# Reading an antibody interface with oncomodulin

Oncomodulin is a small calcium-binding protein of the parvalbumin family. The site modelled here was an aspartate-rich loop and the helices on either side of it.

Target sequence: MSITDILSADDIAAALQECQDPDTFEPQKFFQTSGLSKMSASQLKDIFQFIDNDQSGYLDEDELKYFLQRFQSDARELTESETKSLMDAADNDGDGKIGADEFQEMVHS

Starting antibody Fv: VH: QVQLVQSGAEVKKPGASVKVSCKASGYTSTDAFMHWVRQAPGQGLEWMGRISVDVGLTKYAPRLQDRVTMTRDTSTSTVYMELSSLRSEDTAVYYCARSERGKGPGMPVWGQGTTVTVSS VL: DVVMTQSPLSLPVTLGQPASISCKSSQSLAREGRDTSLNWFQQRPGQSPRRLIYKVSNRDSGVPDRFSGSGSGTDFTLKISRVEAEDVGVYYCMQGIHFPYTFGQGTRLEIK

Folding the sequences together gives this model.
Amino acid sequence: MSITDILSADDIAAALQECQDPDTFEPQKFFQTSGLSKMSASQLKDIFQFIDNDQSGYLDEDELKYFLQRFQSDARELTESETKSLMDAADNDGDGKIGADEFQEMVHS
Amino acid sequence: QVQLVQSGAEVKKPGASVKVSCKASGYTSTDAFMHWVRQAPGQGLEWMGRISVDVGLTKYAPRLQDRVTMTRDTSTSTVYMELSSLRSEDTAVYYCARSERGKGPGMPVWGQGTTVTVSS
Amino acid sequence: DVVMTQSPLSLPVTLGQPASISCKSSQSLAREGRDTSLNWFQQRPGQSPRRLIYKVSNRDSGVPDRFSGSGSGTDFTLKISRVEAEDVGVYYCMQGIHFPYTFGQGTRLEIK
Repeated sequence: MSITDILSADDIAAALQECQDPDTFEPQKFFQTSGLSKMSASQLKDIFQFIDNDQSGYLDEDELKYFLQRFQSDARELTESETKSLMDAADNDGDGKIGADEFQEMVHS
Repeated sequence: QVQLVQSGAEVKKPGASVKVSCKASGYTSTDAFMHWVRQAPGQGLEWMGRISVDVGLTKYAPRLQDRVTMTRDTSTSTVYMELSSLRSEDTAVYYCARSERGKGPGMPVWGQGTTVTVSS
Repeated sequence: DVVMTQSPLSLPVTLGQPASISCKSSQSLAREGRDTSLNWFQQRPGQSPRRLIYKVSNRDSGVPDRFSGSGSGTDFTLKISRVEAEDVGVYYCMQGIHFPYTFGQGTRLEIK
């Protein structure tokens, strides 16, 4: 699957430009500008599986720091603060893992 | 090892606000969540919300989200909970509790509690 | 909100006898490949809550081995193998999976 099969390349570029500087990533703003917030549950499940590089069924901090790179391979890494913020927003029980359901809930919140 | 010390008892009138502090001492890593839980007289426990100590992200119980604000000051290892538009039903003991990031929200460490009384 | 229902609400026990407290959730707390955050707390008279058990069955540091937790899905149990005088208090279960986190109503344990 290519991410541009689901999301507009222009929307992705705009979302990445809004957060191109370190510590400027805001999850809800990114989801809105990228078009993720308008995706169906089925589409978000496919996107989650694409982001879940090791197919473990969850995302951990190691995978999250490369979050932007899943949308465009030359994008920056998230900072430690941004990675923790994204994790804390999605990880309801604070166990350091984000499941597909938690991802969908965060995107559609 | 970690100890949580809360500010003293408060008496307030309906419509006022209260701000309760919770200071961590001992091992004071910012890699934690601070929770607030309240207990009305003779009643059970109600989770109010949590704050991520290092990044400041908050999650509030929906029933309270319009009236509660949680903040932190990492330089003093202190978190604050402010509850506005107080009602008599807000009379309770307010506890802070700490959980560690990545370990789940089980809250192994609790403050001593702060009694807030709301009366005319 | 996930409703946590404890039974019994009042539990008089003879010293040295076993005690068992049930906690049932209104929806499953099971998750694929992840721990269940079902926790047990003890509140002695006039004190703050104290964690006894986390993640269903893990005993917290300093908690006597007469306390044990078990269960899965929607049904969970706290057991005390031999009740002692110091065990008097109110026991709460808590789920930490879904926001808002919710507690059971409490079970008051008393020595009869």

Nothing was measured in a lab: the structures were predicted, and each effect was judged by a computed score for the interface. Numbering runs sequentially along each chain, without an antibody numbering scheme. Binder residues carry VH or VL, and residues without a chain label belong to the target.

## Around target Asn92 and Asp93

Step 1 combined VH P105K with VL F99L, and the result was superior to the start by the score. VH Pro105, in CDR-H3, had rested against target Asp93, whereas the lysine found no steady partner. In CDR-L3, leucine lay against Asn92 as phenylalanine had, and VH Arg50 gained a hydrogen bond to the Asn92 backbone. Neither edit could be credited alone, and both were carried forward.

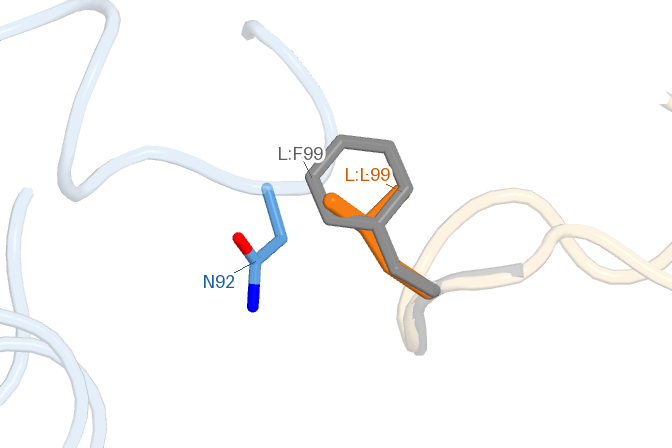
VL F99L beside target Asn92, with the old side chain in gray, the new one in orange and the target in blue. Throughout, dashed lines are the polar contacts of just the one model drawn; the discussion ignores those that don't recur across predictions.

Step 2, VL L99Q, scored about level with the best design so far. Glutamine stayed against target Asn92 and added a hydrogen bond to its backbone, while VH Arg50 lost its own bond there. The gain and loss may have cancelled out. Leucine stayed.

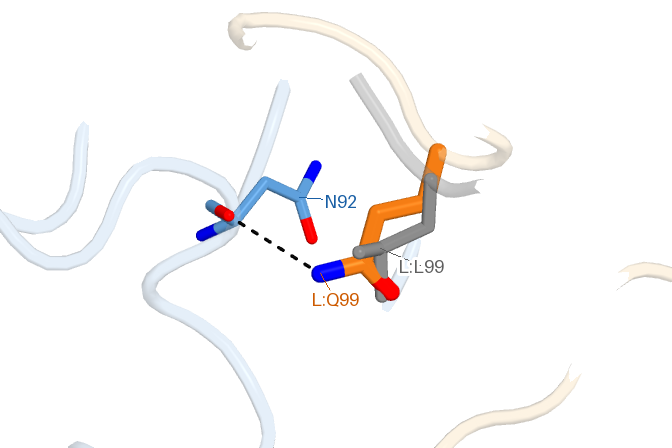
VL L99Q beside target Asn92.

With VH K105S, step 3 proved superior by the score. Where lysine had made no lasting contact, serine settled against target Asp93 and formed a backbone-to-backbone hydrogen bond with it. Since that bond used the main chain, the small residue probably helped by letting CDR-H3 sit closely against the target loop. Serine was kept.

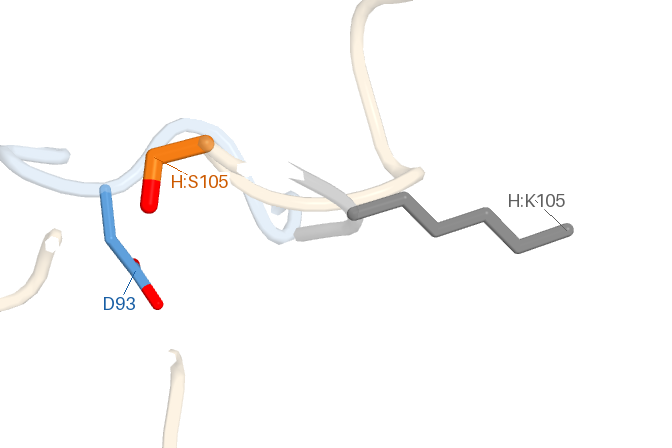
VH K105S at target Asp93, with the old binder laid onto the new pose.

## The heavy chain along the helix and loop

Step 4 paired VH S52E with VH G102R and was far inferior by the score. In CDR-H2, VH Ser52 had hydrogen-bonded to target Asp88. Glutamate formed a salt bridge with Lys84 but put a negative charge beside Asp88. In CDR-H3, the new arginine preserved the backbone bond to Gly94, touched Gly96 and paired with Glu61. Repulsion at Asp88 was a plausible cause, as was the loss of a flexible glycine, but the effects could not be separated. Despite the new salt bridges, neither edit was kept.

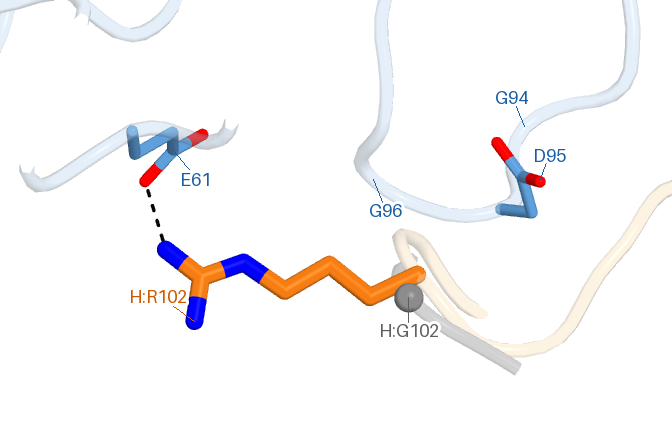
VH G102R with target Glu61, Gly94, Asp95 and Gly96.

Step 5 brought together VH L57V, VH K59R and VL I97R, giving a design superior by the score. VH Leu57 had touched target Ala89, while the shorter valine fitted against Ser85, Asp88 and Ala89. VH Arg59 retained the lysine's hydrogen bond to the Ala89 backbone and added one to Asn92. VL Ile97 had only grazed Asn92 and Asp93, but arginine reached Asp101 in a salt bridge. Any of these could have contributed, and all three entered the best design so far.

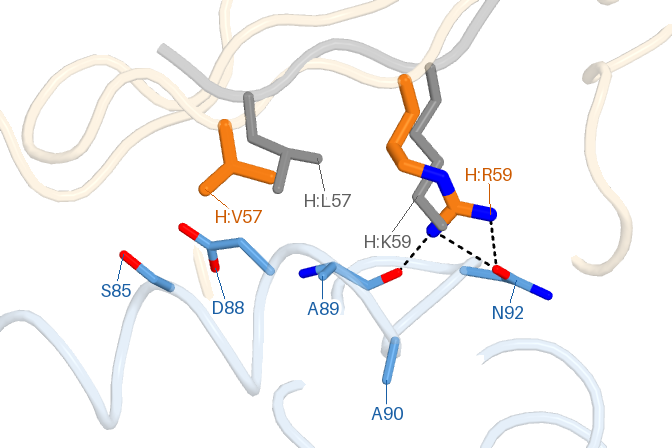
VH K59R and VH L57V with target Ser85, Asp88, Ala89, Ala90 and Asn92.

In step 6, VH D54Q, VH R59M and VH R101K together came out inferior by the score. Glutamine still touched target Lys84 but could not keep the aspartate's salt bridge. Methionine leaned on Ala89 without the arginine's hydrogen bonds, while VH Lys101 maintained the salt bridge to Asp88. The light chain also lost salt bridges to Asp91 and Asp95. The missing polar contacts probably outweighed any relief from like charges near Lys84 and Asp88. The edits were dropped.

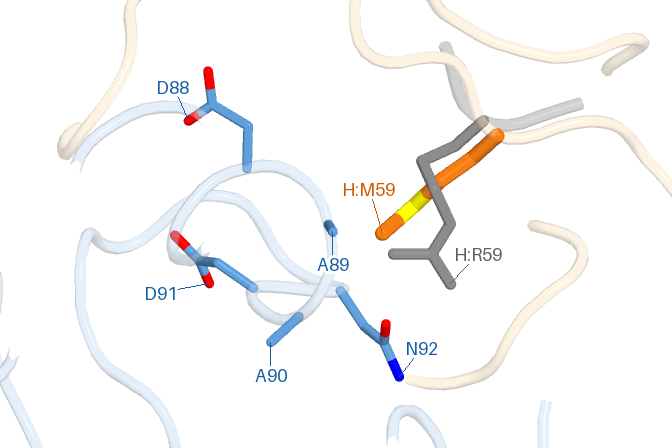
VH R59M with target Asp88 through Asn92.

Step 7 made the edit VH R50L, which was far inferior by the score. This CDR-H2 arginine had hydrogen-bonded to the backbone of target Asp88, Asp91 and Asn92. Leucine, shorter and without a side-chain donor, held no steady contact. VH Arg59 picked up the Asp88 backbone, apparently without making up the loss, and light-chain salt bridges to Asp91 and Asp95 disappeared. Arginine remained.

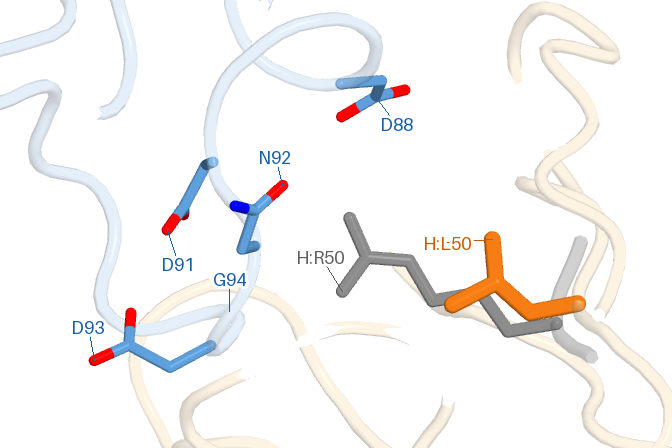
VH R50L with target Asp88 and Asp91 through Gly94.

VH S105P, in step 8, restored the starting residue and was inferior by the score. Proline still lay against target Asp93, but the backbone hydrogen bond vanished, as did light-chain salt bridges to Asp91 and Asp95. Proline lacks an amide hydrogen and restricts the main chain, and either property could explain the result. Serine was retained.

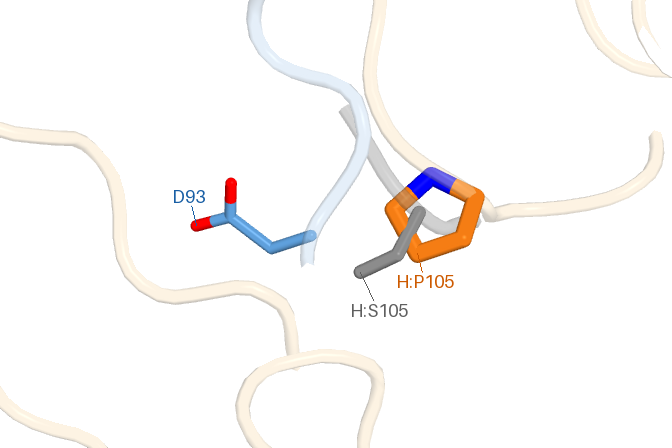
VH S105P beside target Asp93.

Step 9, VH R50K, left the score essentially unchanged. Lysine kept the hydrogen bond to the target Asn92 backbone but gave up those to Asp88 and Asp91, and VH Arg59 again took over at Asp88. The comparison with leucine suggested that a long, positive donor reaching Asn92 mattered more than arginine's full network. The best design so far kept arginine.

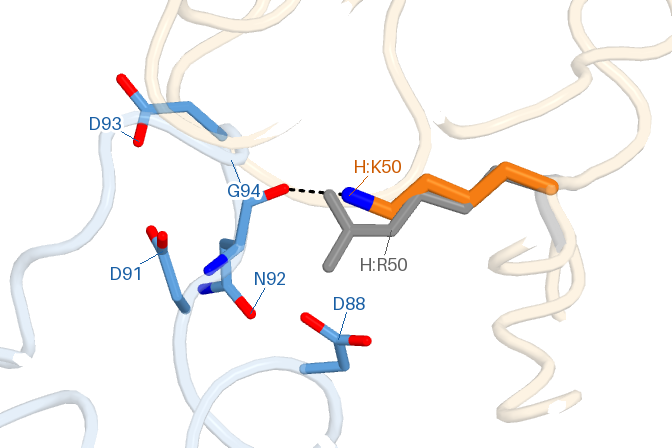
VH R50K with target Asp88 and Asp91 through Gly94.

## The light chain at the acidic loop

Step 10 joined VL R34G to VL Y101W, and the pair was inferior by the score. In CDR-L1, VL Arg34 had formed salt bridges with target Asp91, Asp93, Asp95 and Glu102 and bonded to the Lys97 backbone. Glycine only brushed Lys97, although VL Arg31 and VL Gly33 gained hydrogen bonds to that residue. In CDR-L3, tryptophan kept the tyrosine's bond to the Asn92 backbone and also touched Asp93. The lost charge pairing seemed the likelier cause, but it was not isolated. Both edits were set aside.

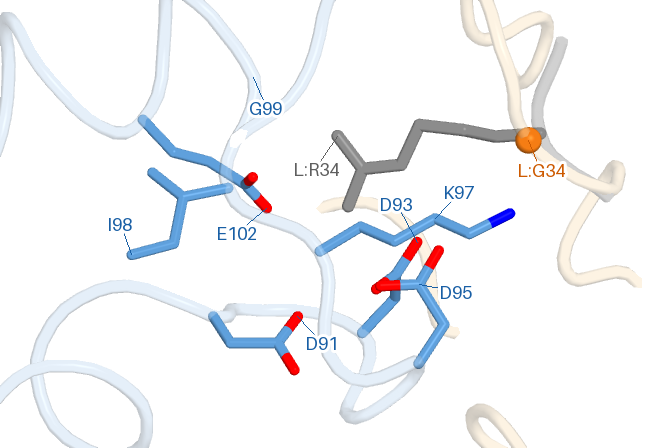
VL R34G with target Asp91, Asp93, Asp95, Lys97 and Glu102 among the residues drawn.

Step 11 introduced VL Y101F, a variant inferior by the score. The ring sat against target Asn92, but without the hydroxyl it could not hydrogen-bond to that backbone. No contacts changed elsewhere, which pointed to the bond itself as useful. Tyrosine stayed.

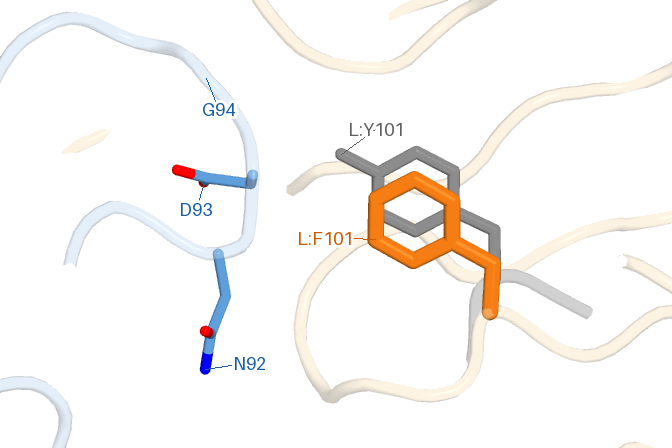
VL Y101F with target Asn92, Asp93 and Gly94.

At step 12, VL R34W was far inferior by the score. Tryptophan spread across target Tyr58, Asp95, Lys97 and Gly99, but the arginine's salt bridges were gone, and VL Arg31 lost its pairing with Asp95. Broad surface contact appeared to be a poor substitute for positive charge among these carboxylates. The bulky ring may also have prevented the adjustments seen with glycine. The edit was discarded.

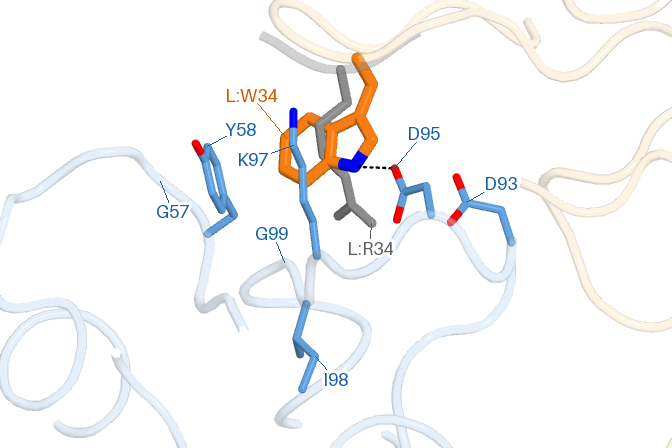
VL R34W with target Tyr58, Asp93, Asp95, Lys97, Gly99 and their neighbours.

## CDR-H2 from target Lys84 to Asn92

Step 13, VH R59L, was inferior by the score. Arginine had hydrogen-bonded to target Asn92 and the Ala89 backbone, while leucine scarcely reached these residues or Asp88. This single edit supported a role for a long hydrogen-bond donor here, consistent with the methionine variant in step 6. Arginine held its place.

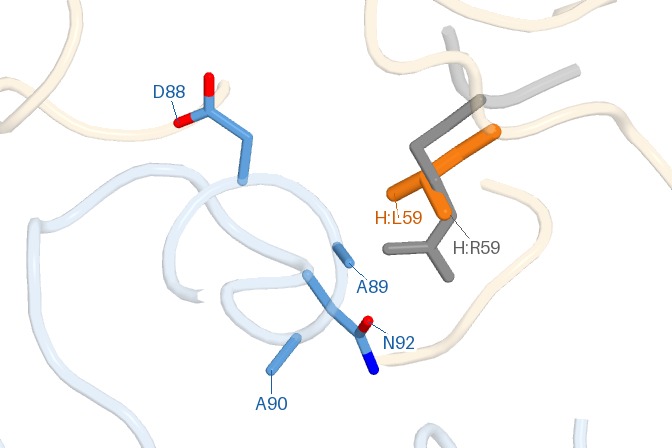
VH R59L with target Asp88, Ala89, Ala90 and Asn92.

Step 14 combined VH R50I and VH V55L and ranked far inferior by the score. Isoleucine lost the arginine's backbone bonds and found no steady partner, and VL Arg34 lost its salt bridge to target Asp91. VH Leu55 touched Lys84, as valine had, and also Ser85. The resemblance to step 7 suggested that losing VH Arg50 was responsible, although VH V55L was never tested alone. Neither edit was carried forward.

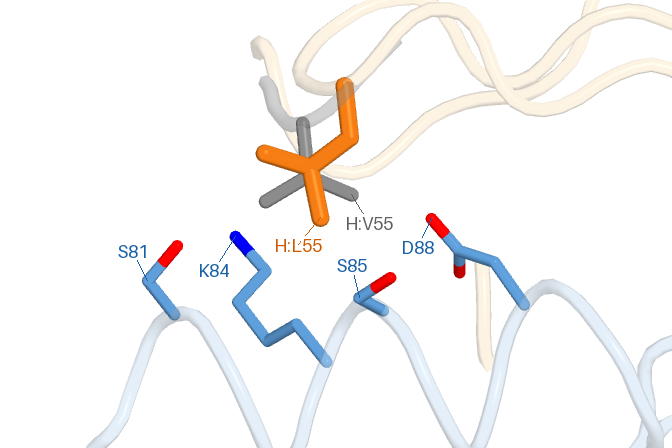
VH V55L with target Ser81, Lys84, Ser85 and Asp88.

## The interface as a whole

The overall best design came from step 5. It differed from the start by VH L57V, VH K59R, VH P105S, VL I97R and VL F99L. It was far superior to the start by the score, and its interface was predicted with confidence.

Its sequence: VH: QVQLVQSGAEVKKPGASVKVSCKASGYTSTDAFMHWVRQAPGQGLEWMGRISVDVGVTRYAPRLQDRVTMTRDTSTSTVYMELSSLRSEDTAVYYCARSERGKGSGMPVWGQGTTVTVSS VL: DVVMTQSPLSLPVTLGQPASISCKSSQSLAREGRDTSLNWFQQRPGQSPRRLIYKVSNRDSGVPDRFSGSGSGTDFTLKISRVEAEDVGVYYCMQGRHLPYTFGQGTRLEIK

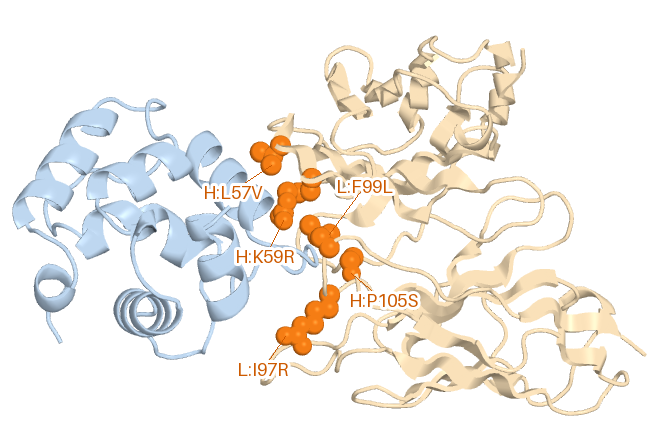
The whole final complex, with the target in pale blue, the binder in pale orange and the side chains that differ from the start as orange spheres.

The predictions favored a binder that met oncomodulin's acidic loop with positive charge and its exposed backbone with hydrogen-bond donors. Single edits supported arginine at VL 34 among the carboxylates, arginine or lysine at VH 50, arginine at VH 59, and tyrosine over phenylalanine at VL 101. Serine suited VH 105 better than lysine or proline, while VL 99 accepted leucine or glutamine.

With less certainty, because their edits came in groups, the predictions also favored serine at VH 52 beside target Asp88, glycine at VH 102, valine at VH 57 against the helix, and arginine at VL 97 facing Asp101. They argued against hydrophobic replacements at VH 50, VH 59 and VL 34, and probably against added negative charge beside Asp88. Extra contact alone did not compensate for losing well-placed charges and hydrogen bonds.